# Reading a Nanobody Interface with Immunity Protein 51

The starting design was a 112-residue nanobody (VHH) modelled against Immunity protein 51 from Methylobacteriaceae, or possibly one domain of it. All structures and binding changes here were computed, and none was confirmed by measurement.

Target sequence: MAAGPSTDRETYAPFILGRSLLLVDPGLTAKAGIFRRRTGWIGNGYDWQSVATTVLTMRHPDMSGRIAFDSSADMFVARGDPADLIILAGAMRTAYHDDGLLTDVLSRAVLD

Starting nanobody: EVQLVESGGGLVQAGGSLRLSCVASGIDLSKGATAWYRQPPGNERDWVATIWEEEEFYADSVKGRFTVSRDNAKNTLYLQMNSLEPEDTATYYCWDNKNKIWGQGTLVTVSS

The two are predicted to dock like this:
């Protein structure tokens, strides 16, 4: 039974999950303000990749070698096994919707 | 000069099918992620489906019923909509992520 569109039914919104995990606009740049509080961050796809790398190092170090990235200025892209991407998607969604957590992750992240 | 033009919307009974088209001018849809969004009457614009390279992504509410595709030779994005439900009633918009542009929309009305 298909239901109408709703934020309750988009488990990882605004990230979209298929065989890859993506973040594109408008969700990508909606958080740019938090990134711009720090010199060198603008909230583009590369910056979200840095968030992902930091989250993996902090919370899921065994996975970090299994996740490949293909991000650009316009989008965040992660690839890996489906189970790993589900875990990453949940962690990224949590960081996206929690400004304090996102700020903390950024304080630990390496630019690029 | 640069634009996305949707077509194919209309009135259809529940259980029916429609195919939407989005023809791009002045940009190359194959260079980035392109997507369908929809805006139900009185509601915000919701993500429906994305195609990037050859990978397709779907909102949970449309999986199994809708298929997104792109014909690069015609610079055209498609949405095949099957098993339509009244909750699918919306204006459907084409989005090109690389160039950050929306189409004008095409109205789909699904009657019960």
């Amino acid at each position: 039974m298909a239901a109408g569109p709703s934020t309750d039914r988009e488990t990882y919104a605004p990230f979209i999950l298929g065989r890859s995990l993506l973040l594109v606009d408008p969700g990508l740049t909606a958080k740019a303000g938090i990134f711009r509080r720090r010199t060198g961050w603008i909230g583009n796809g590369y910056d979200w990749q840095s968030v992902a790398t930091t989250v993996l190092t902090m919370r899921h170090p065994d996975m970090s070698g299994r996740i490949a990235f293909d991000s650009s200025a316009d989008m965040f892209v992660a690839r890996g096994d489906p189970a790993d991407l589900i875990i990453l998607a949940g962690a990224m969604r949590t960081a996206y919707h929690d400004d304090g957590l996102l700020t903390d992750v950024l304080s630990r992240a390496v630019l690029d | 000069e640069v634009q996305l033009v949707e077509s194919g919307g209309g009135l259809v009974q529940a259980g029916g099918s429609l195919r939407l088209s989005c023809v791009a001018s002045g940009i190359d849809l194959s260079k980035g992620a392109t997507a369908w969004y929809r805006q139900p009457p009185g509601n915000e614009r919701d993500w429906v489906a994305t195609i990037w390279e050859e990978e397709e992504f779907y909102a949970d509410s449309v999986k199994g019923r809708f298929t997104v595709s792109r014909d690069n030779a015609k610079n055209t994005l498609y949405l095949q909509m099957n098993s339509l439900e009244p909750e699918d009633t919306a204006t459907y918009y084409c989005w090109d992520n690389k160039n950050k542009i929306w189409g004008q929309g095409t109205l789909v009305t699904v009657s019960s």

Residues are numbered sequentially along each chain, without an antibody numbering scheme.

The nanobody sat mainly on target loops. Its CDR2 loop, helped by framework Trp47, covered the target's Ile16 to Ser20 and nearby strand residues, while CDR3 met the target's Val24, Asp25 and Asp74. Each variant was made from, and compared with, the best design so far, called the parent sequence.

## 1. Glutamine in place of Phe57

The binder's Phe57, in CDR2, lay against the target's Ile16, Leu17, Gly18, Ser20 and Leu22. With glutamine there, the complex was predicted to form far less readily. No reliable pose emerged, perhaps because a polar amide suited this largely greasy patch poorly.

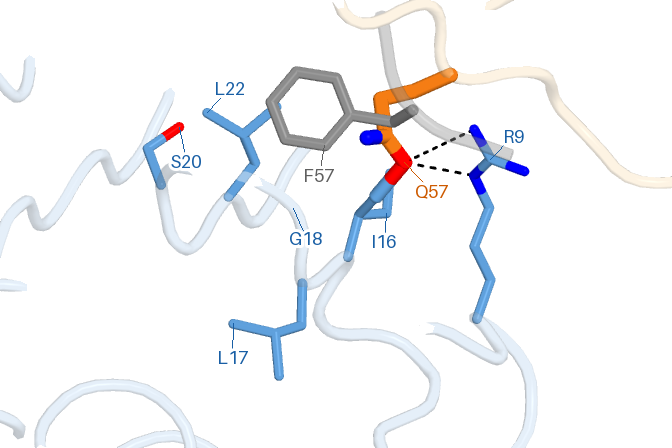
Glutamine (orange) in place of Phe57 (gray), with target residues in blue, including Ile16, Leu17 and Leu22. Throughout, dashed lines are the polar contacts of just the one model drawn; a bond that most other predictions lack is treated as absent in the text.

## 2. Tyrosine in place of Glu55

The binder's Glu55, also in CDR2, rested on the target's Arg19 and Ser20, hydrogen bonding to both backbones and the serine side chain. Tyrosine was predicted to make the nanobody bind much worse. Its placement was uncertain, but a bulky ring probably could not reproduce those bonds.

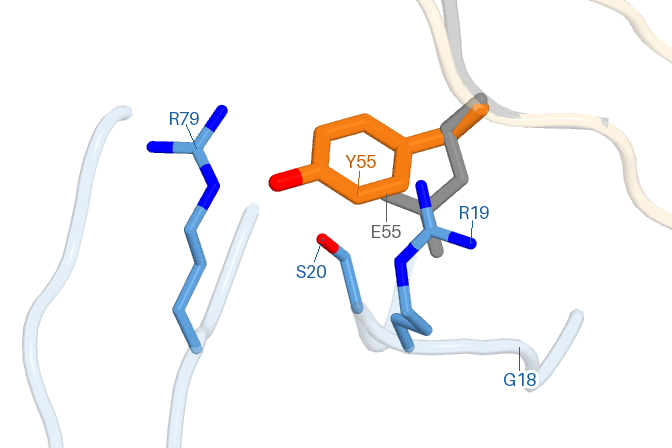
Tyrosine in place of Glu55, laid onto the parent's pose near target Arg19 and Ser20.

## 3. Glycine in place of Phe57

This swap removed the binder side chain covering the target's Ile16 and Leu22. The variant's predicted grip was far looser than before. It found no dependable pose; glycine presumably left the patch uncovered and made the backbone more flexible.

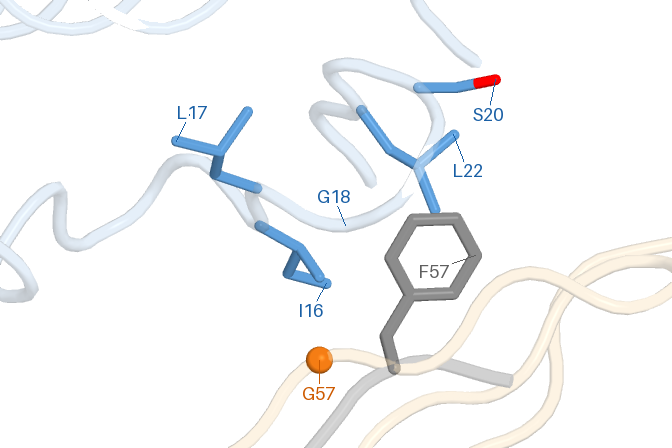
Glycine in place of Phe57, beside target Ile16, Gly18 and Leu22.

## 4. Threonine in place of Phe57

Small, branched threonine replaced the same binder ring over the target's Ile16 to Leu22 stretch. The swap reduced predicted binding. The pose shifted, Thr57 reached only the target's Ile16, and the binder's Glu55 lost its hydrogen bonds to target Ser20 while gaining contact with Gly18. Threonine may have offered too little nonpolar surface.

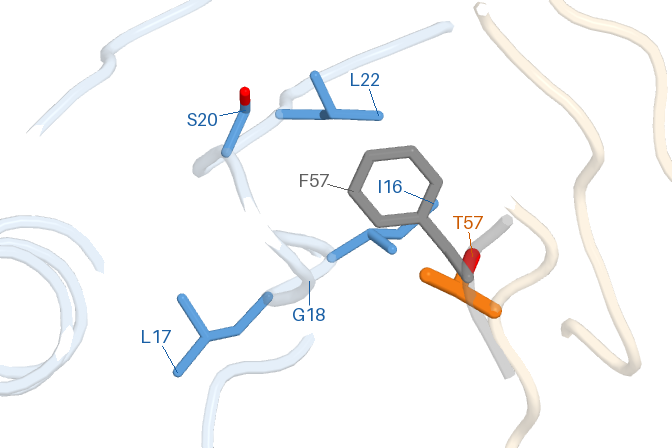
Threonine in place of Phe57, beside target Ile16, Ser20 and Leu22.

## 5. Valine in place of Asn97

In CDR3, the binder's Asn97 touched the target's Val24 and hydrogen bonded to the backbones of Asp25 and Asp74. With valine, the nanobody showed a predicted gain in affinity over the parent sequence.

Val97 kept only the Val24 contact. The binder's Trp95 reached target Pro26, while its Glu53 lost a salt bridge to target Arg79 but escaped the like charge of Asp70. Nonpolar packing may have outweighed the lost bonds. This variant became the parent sequence.

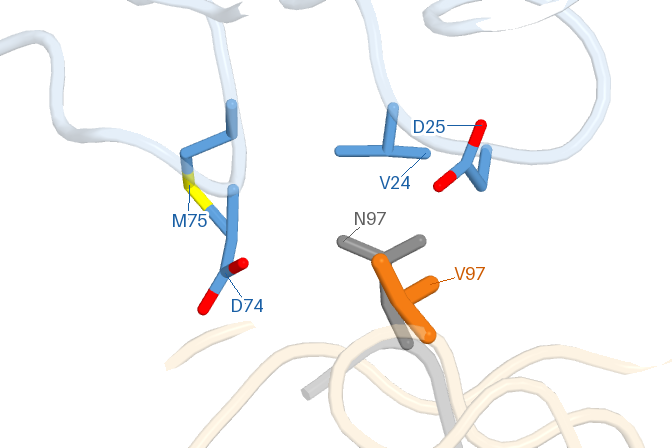
Valine in place of Asn97, near target Val24, Asp25 and Asp74.

## 6. Serine in place of Tyr58

The binder's Tyr58, in CDR2, had no steady contact with the target. What serine produced was essentially unaltered predicted binding. Ser58 also stayed clear of the target, which probably explained the indifference, and the swap was not kept.

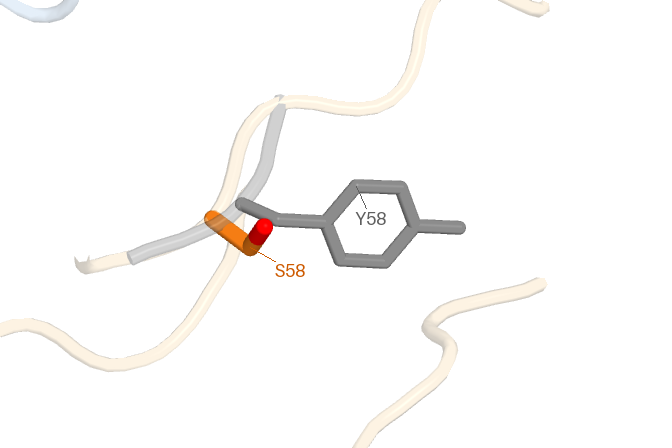
Serine in place of Tyr58, with no target residue close enough to draw.

## 7. Serine, methionine and asparagine in place of Tyr58, Trp95 and Val97

The binder's Tyr58 lay off the interface. In CDR3, its Trp95 touched target Asp25 and Pro26 and bonded to the Asp25 backbone, while its Val97 touched target Val24. With all three swapped, the complex was predicted to form more readily.

Met95 rested on Asp25, and Asn97 regained its backbone hydrogen bonds. The binder's framework Tyr37 now bonded to the Asp25 backbone, and its Glu53 recovered the salt bridge to target Arg79. Slimmer methionine may have made room for Tyr37, but no swap could be credited alone. All three entered the parent sequence.

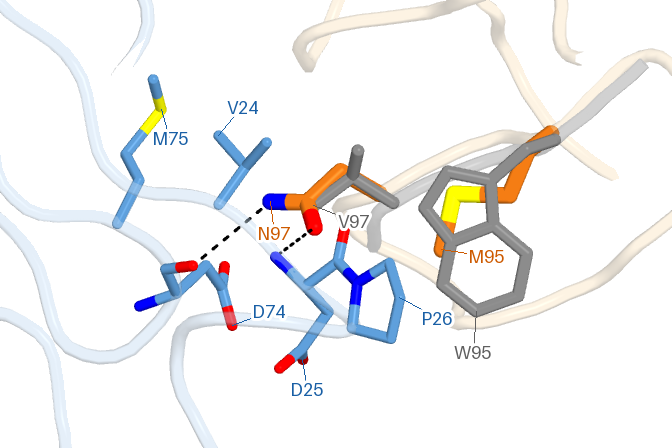
Methionine in place of Trp95 and asparagine in place of Val97, near target Val24, Asp25, Pro26 and Asp74.

## 8. Aspartate in place of Ser58

This swap added negative charge where the binder's Ser58 made no lasting target contact. The nanobody was predicted to bind about as well as before. Asp58 found no partner either, and serine stayed.

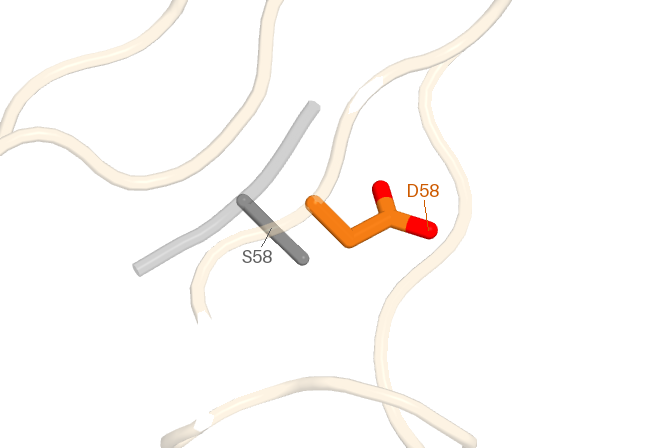
Aspartate in place of Ser58, with no target residue within drawing range.

## 9. Tryptophans in place of Glu55 and Phe57, histidine in place of Lys98

The binder's Glu55 bonded to target Arg19 and Ser20, its Phe57 covered the Ile16 patch, and its CDR3 Lys98 formed a salt bridge with target Asp74. The triple variant's computed grip was much looser. No credible pose appeared. Crowding by the tryptophans or loss of the salt bridge could have contributed, but the effects were inseparable.

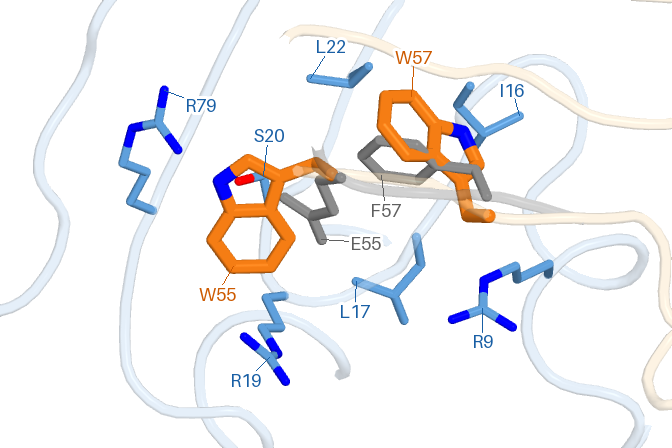
Tryptophans in place of Glu55 and Phe57, laid onto the parent's pose near target Ile16, Arg19 and Ser20.

## 10. Glutamine in place of Glu55

Glutamine kept the shape but removed the charge of the binder's Glu55, which bonded to target Arg19 and Ser20. The swap did not appreciably alter predicted binding. Gln55 still touched Arg19 and hydrogen bonded to Ser20, suggesting that shape and polarity mattered more than charge. The parent sequence kept glutamate.

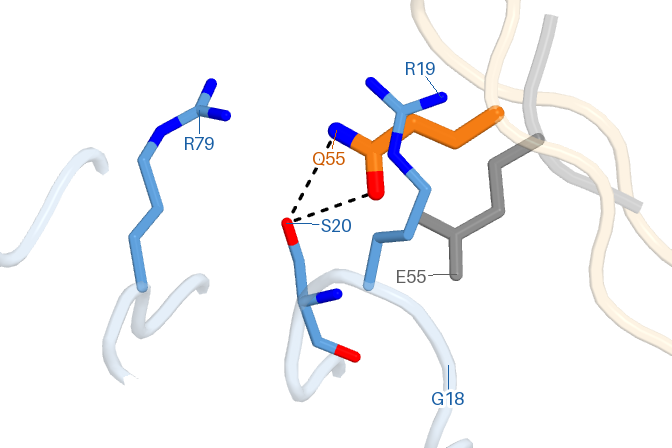
Glutamine in place of Glu55, beside target Arg19 and Ser20.

## 11. Tyrosine in place of Glu55

Tyrosine again replaced the binder's contact with target Arg19 and Ser20, now in the parent carrying Ser58 and Met95. The nanobody showed a large predicted loss in affinity. Again the pose was unresolved, suggesting that the poor fit was local to this loop.

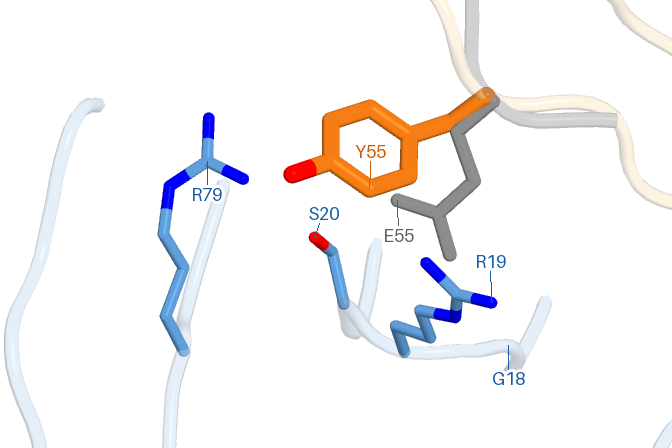
Tyrosine in place of Glu55, laid onto the newer parent's pose near target Gly18, Arg19 and Ser20.

## 12. Tyrosine, leucine and tyrosine in place of Trp52, Glu55 and Ser58

In CDR2, the binder's Trp52 lay on target Leu22 and Met75, its Glu55 bonded to the Arg19 loop, and its Ser58 was free. Together, the swaps produced far weaker predicted binding, with no trustworthy pose. Leucine's side chain cannot hydrogen bond, making it a plausible cause, though Tyr52 could not be excluded.

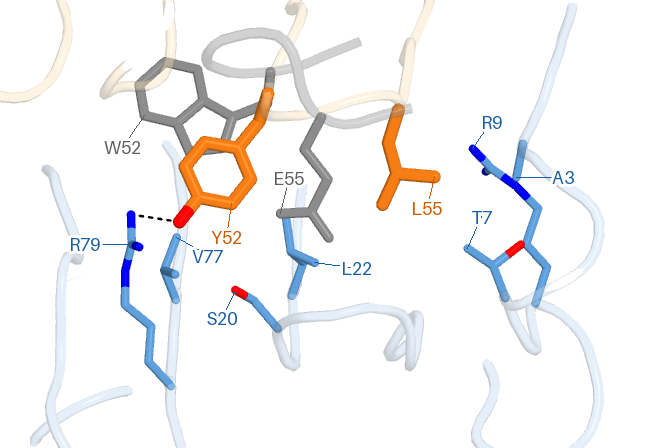
Tyrosine in place of Trp52 and leucine in place of Glu55, near target Ser20, Leu22 and Arg79.

## 13. Leucine in place of Phe57

The binder's Phe57 still spanned the target's Ile16, Leu17, Gly18, Ser20 and Leu22. With leucine, the complex was predicted to form more readily.

The pose shifted, and Leu57 touched only Ile16. The binder's Glu55 traded its Ser20 bonds for contact with target Gly18, its Lys100 bonded to the backbone of target Asp74, and its framework Trp102 reached target Pro26. Threonine had caused similar changes in an earlier parent, so contacts alone did not explain the gain; leucine's greater hydrophobicity may have mattered. Leu57 joined the parent sequence.

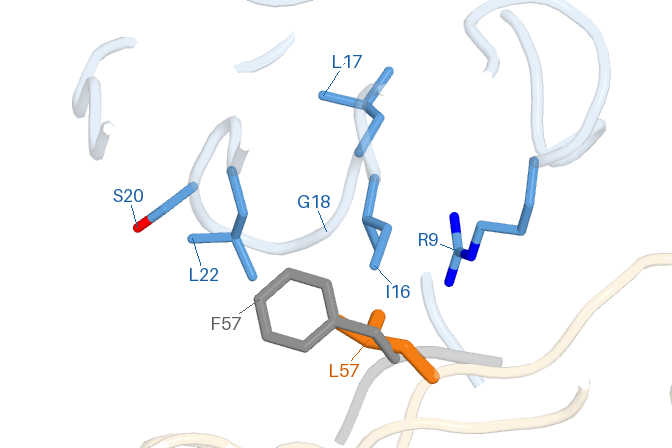
Leucine in place of Phe57, near target Ile16, Leu17 and Leu22.

## 14. Phenylalanine, aspartate and arginine in place of Glu55, Leu57 and Asn97

The binder's Glu55 met target Gly18 and Arg19, its Leu57 touched Ile16, and its Asn97 lay against Val24, bonding to the Asp25 and Asp74 backbones. These swaps were predicted to make it bind much worse, and no convincing pose remained. A ring at 55, a charge against Ile16 or a long arginine could each have been responsible.

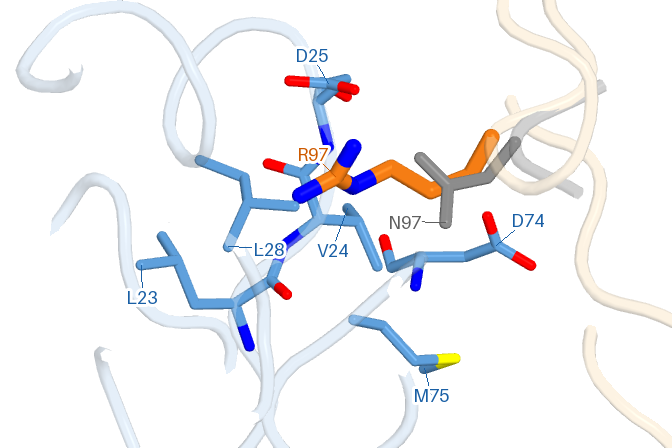
Arginine in place of Asn97, laid onto the parent's pose near target Val24, Asp25 and Asp74.

## 15. Phenylalanine in place of Trp52

The binder's Trp52 covered the target's Leu22, Met75 and Val77. With phenylalanine, the modelled grip was about as tight as before. Phe52 lost Val77 but kept the other partners, so a smaller ring apparently sufficed. Tryptophan stayed.

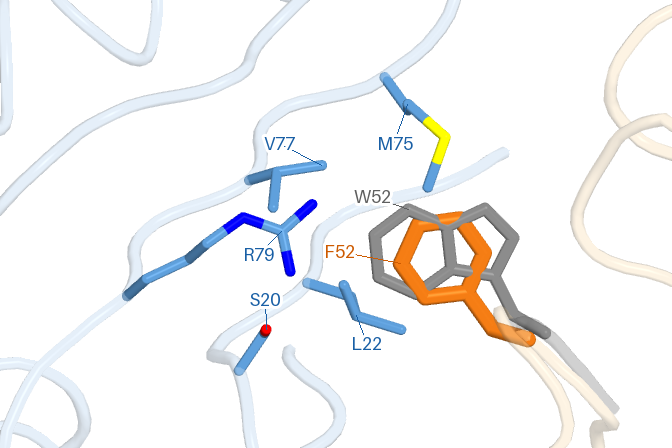
Phenylalanine in place of Trp52, beside target Leu22, Met75 and Val77.

## 16. Threonine in place of Glu53

In CDR2, the binder's Glu53 made a backbone hydrogen bond with target Arg19 and a salt bridge with Arg79, close to negatively charged Asp70. Threonine sharply reduced predicted binding. Thr53 only grazed Arg19, probably being too short, and lacking the charge, to engage Arg79.

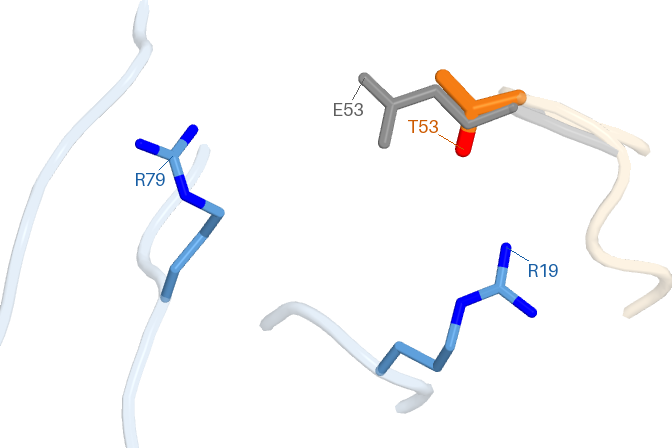
Threonine in place of Glu53, near target Arg19 and Arg79.

## 17. Tyrosine in place of Glu53

Here a long, uncharged ring replaced the binder glutamate paired with target Arg79. The nanobody showed a large predicted loss in affinity and had no well-defined pose. Length apparently could not substitute for a carboxylate.

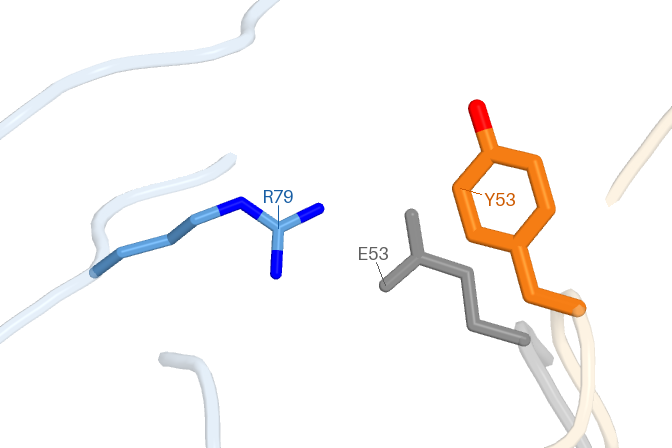
Tyrosine in place of Glu53, near target Arg79.

## What the target wants from a binder

The best design was variant 13, with leucine in place of Phe57, serine in place of Tyr58 and methionine in place of Trp95. Its interface was modelled with confidence, and its predicted binding far surpassed that of the start.

Final nanobody: EVQLVESGGGLVQAGGSLRLSCVASGIDLSKGATAWYRQPPGNERDWVATIWEEEELSADSVKGRFTVSRDNAKNTLYLQMNSLEPEDTATYYCMDNKNKIWGQGTLVTVSS

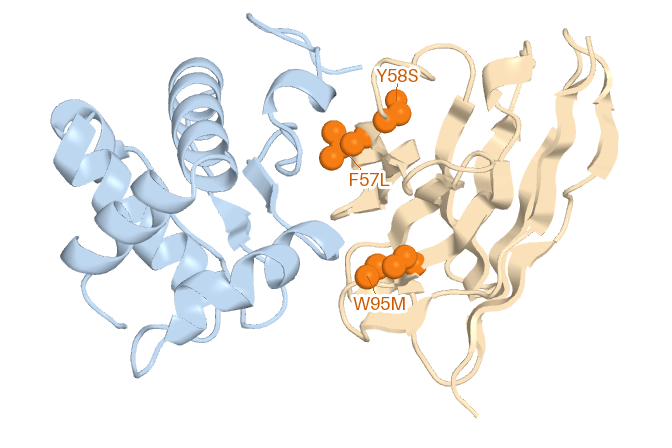
The final complex, with the target pale blue, the binder pale orange and side chains changed from the start as orange spheres.

In CDR2, the predictions favored a nonpolar side chain at binder position 57 against target Ile16, with leucine the best tried, and tryptophan or phenylalanine at 52 over target Leu22 and Met75. They favored glutamate at 53, facing target Arg79, and glutamate or glutamine at 55, along the target's Arg19 loop. Position 58 tolerated varied chemistry.

In CDR3, they favored Met95 with Asn97 against target Val24 and Asp25, although valine had been preferred at 97 alongside Trp95. The binder's Lys98 and Lys100 paired with target Asp74 and Asp25, though neither was tested alone. Framework Tyr37, Trp47 and Trp102 added contacts around target Ile16 and Pro26.

The predictions argued against glycine or polar residues at binder position 57, bulky rings at 55, and threonine or tyrosine at 53.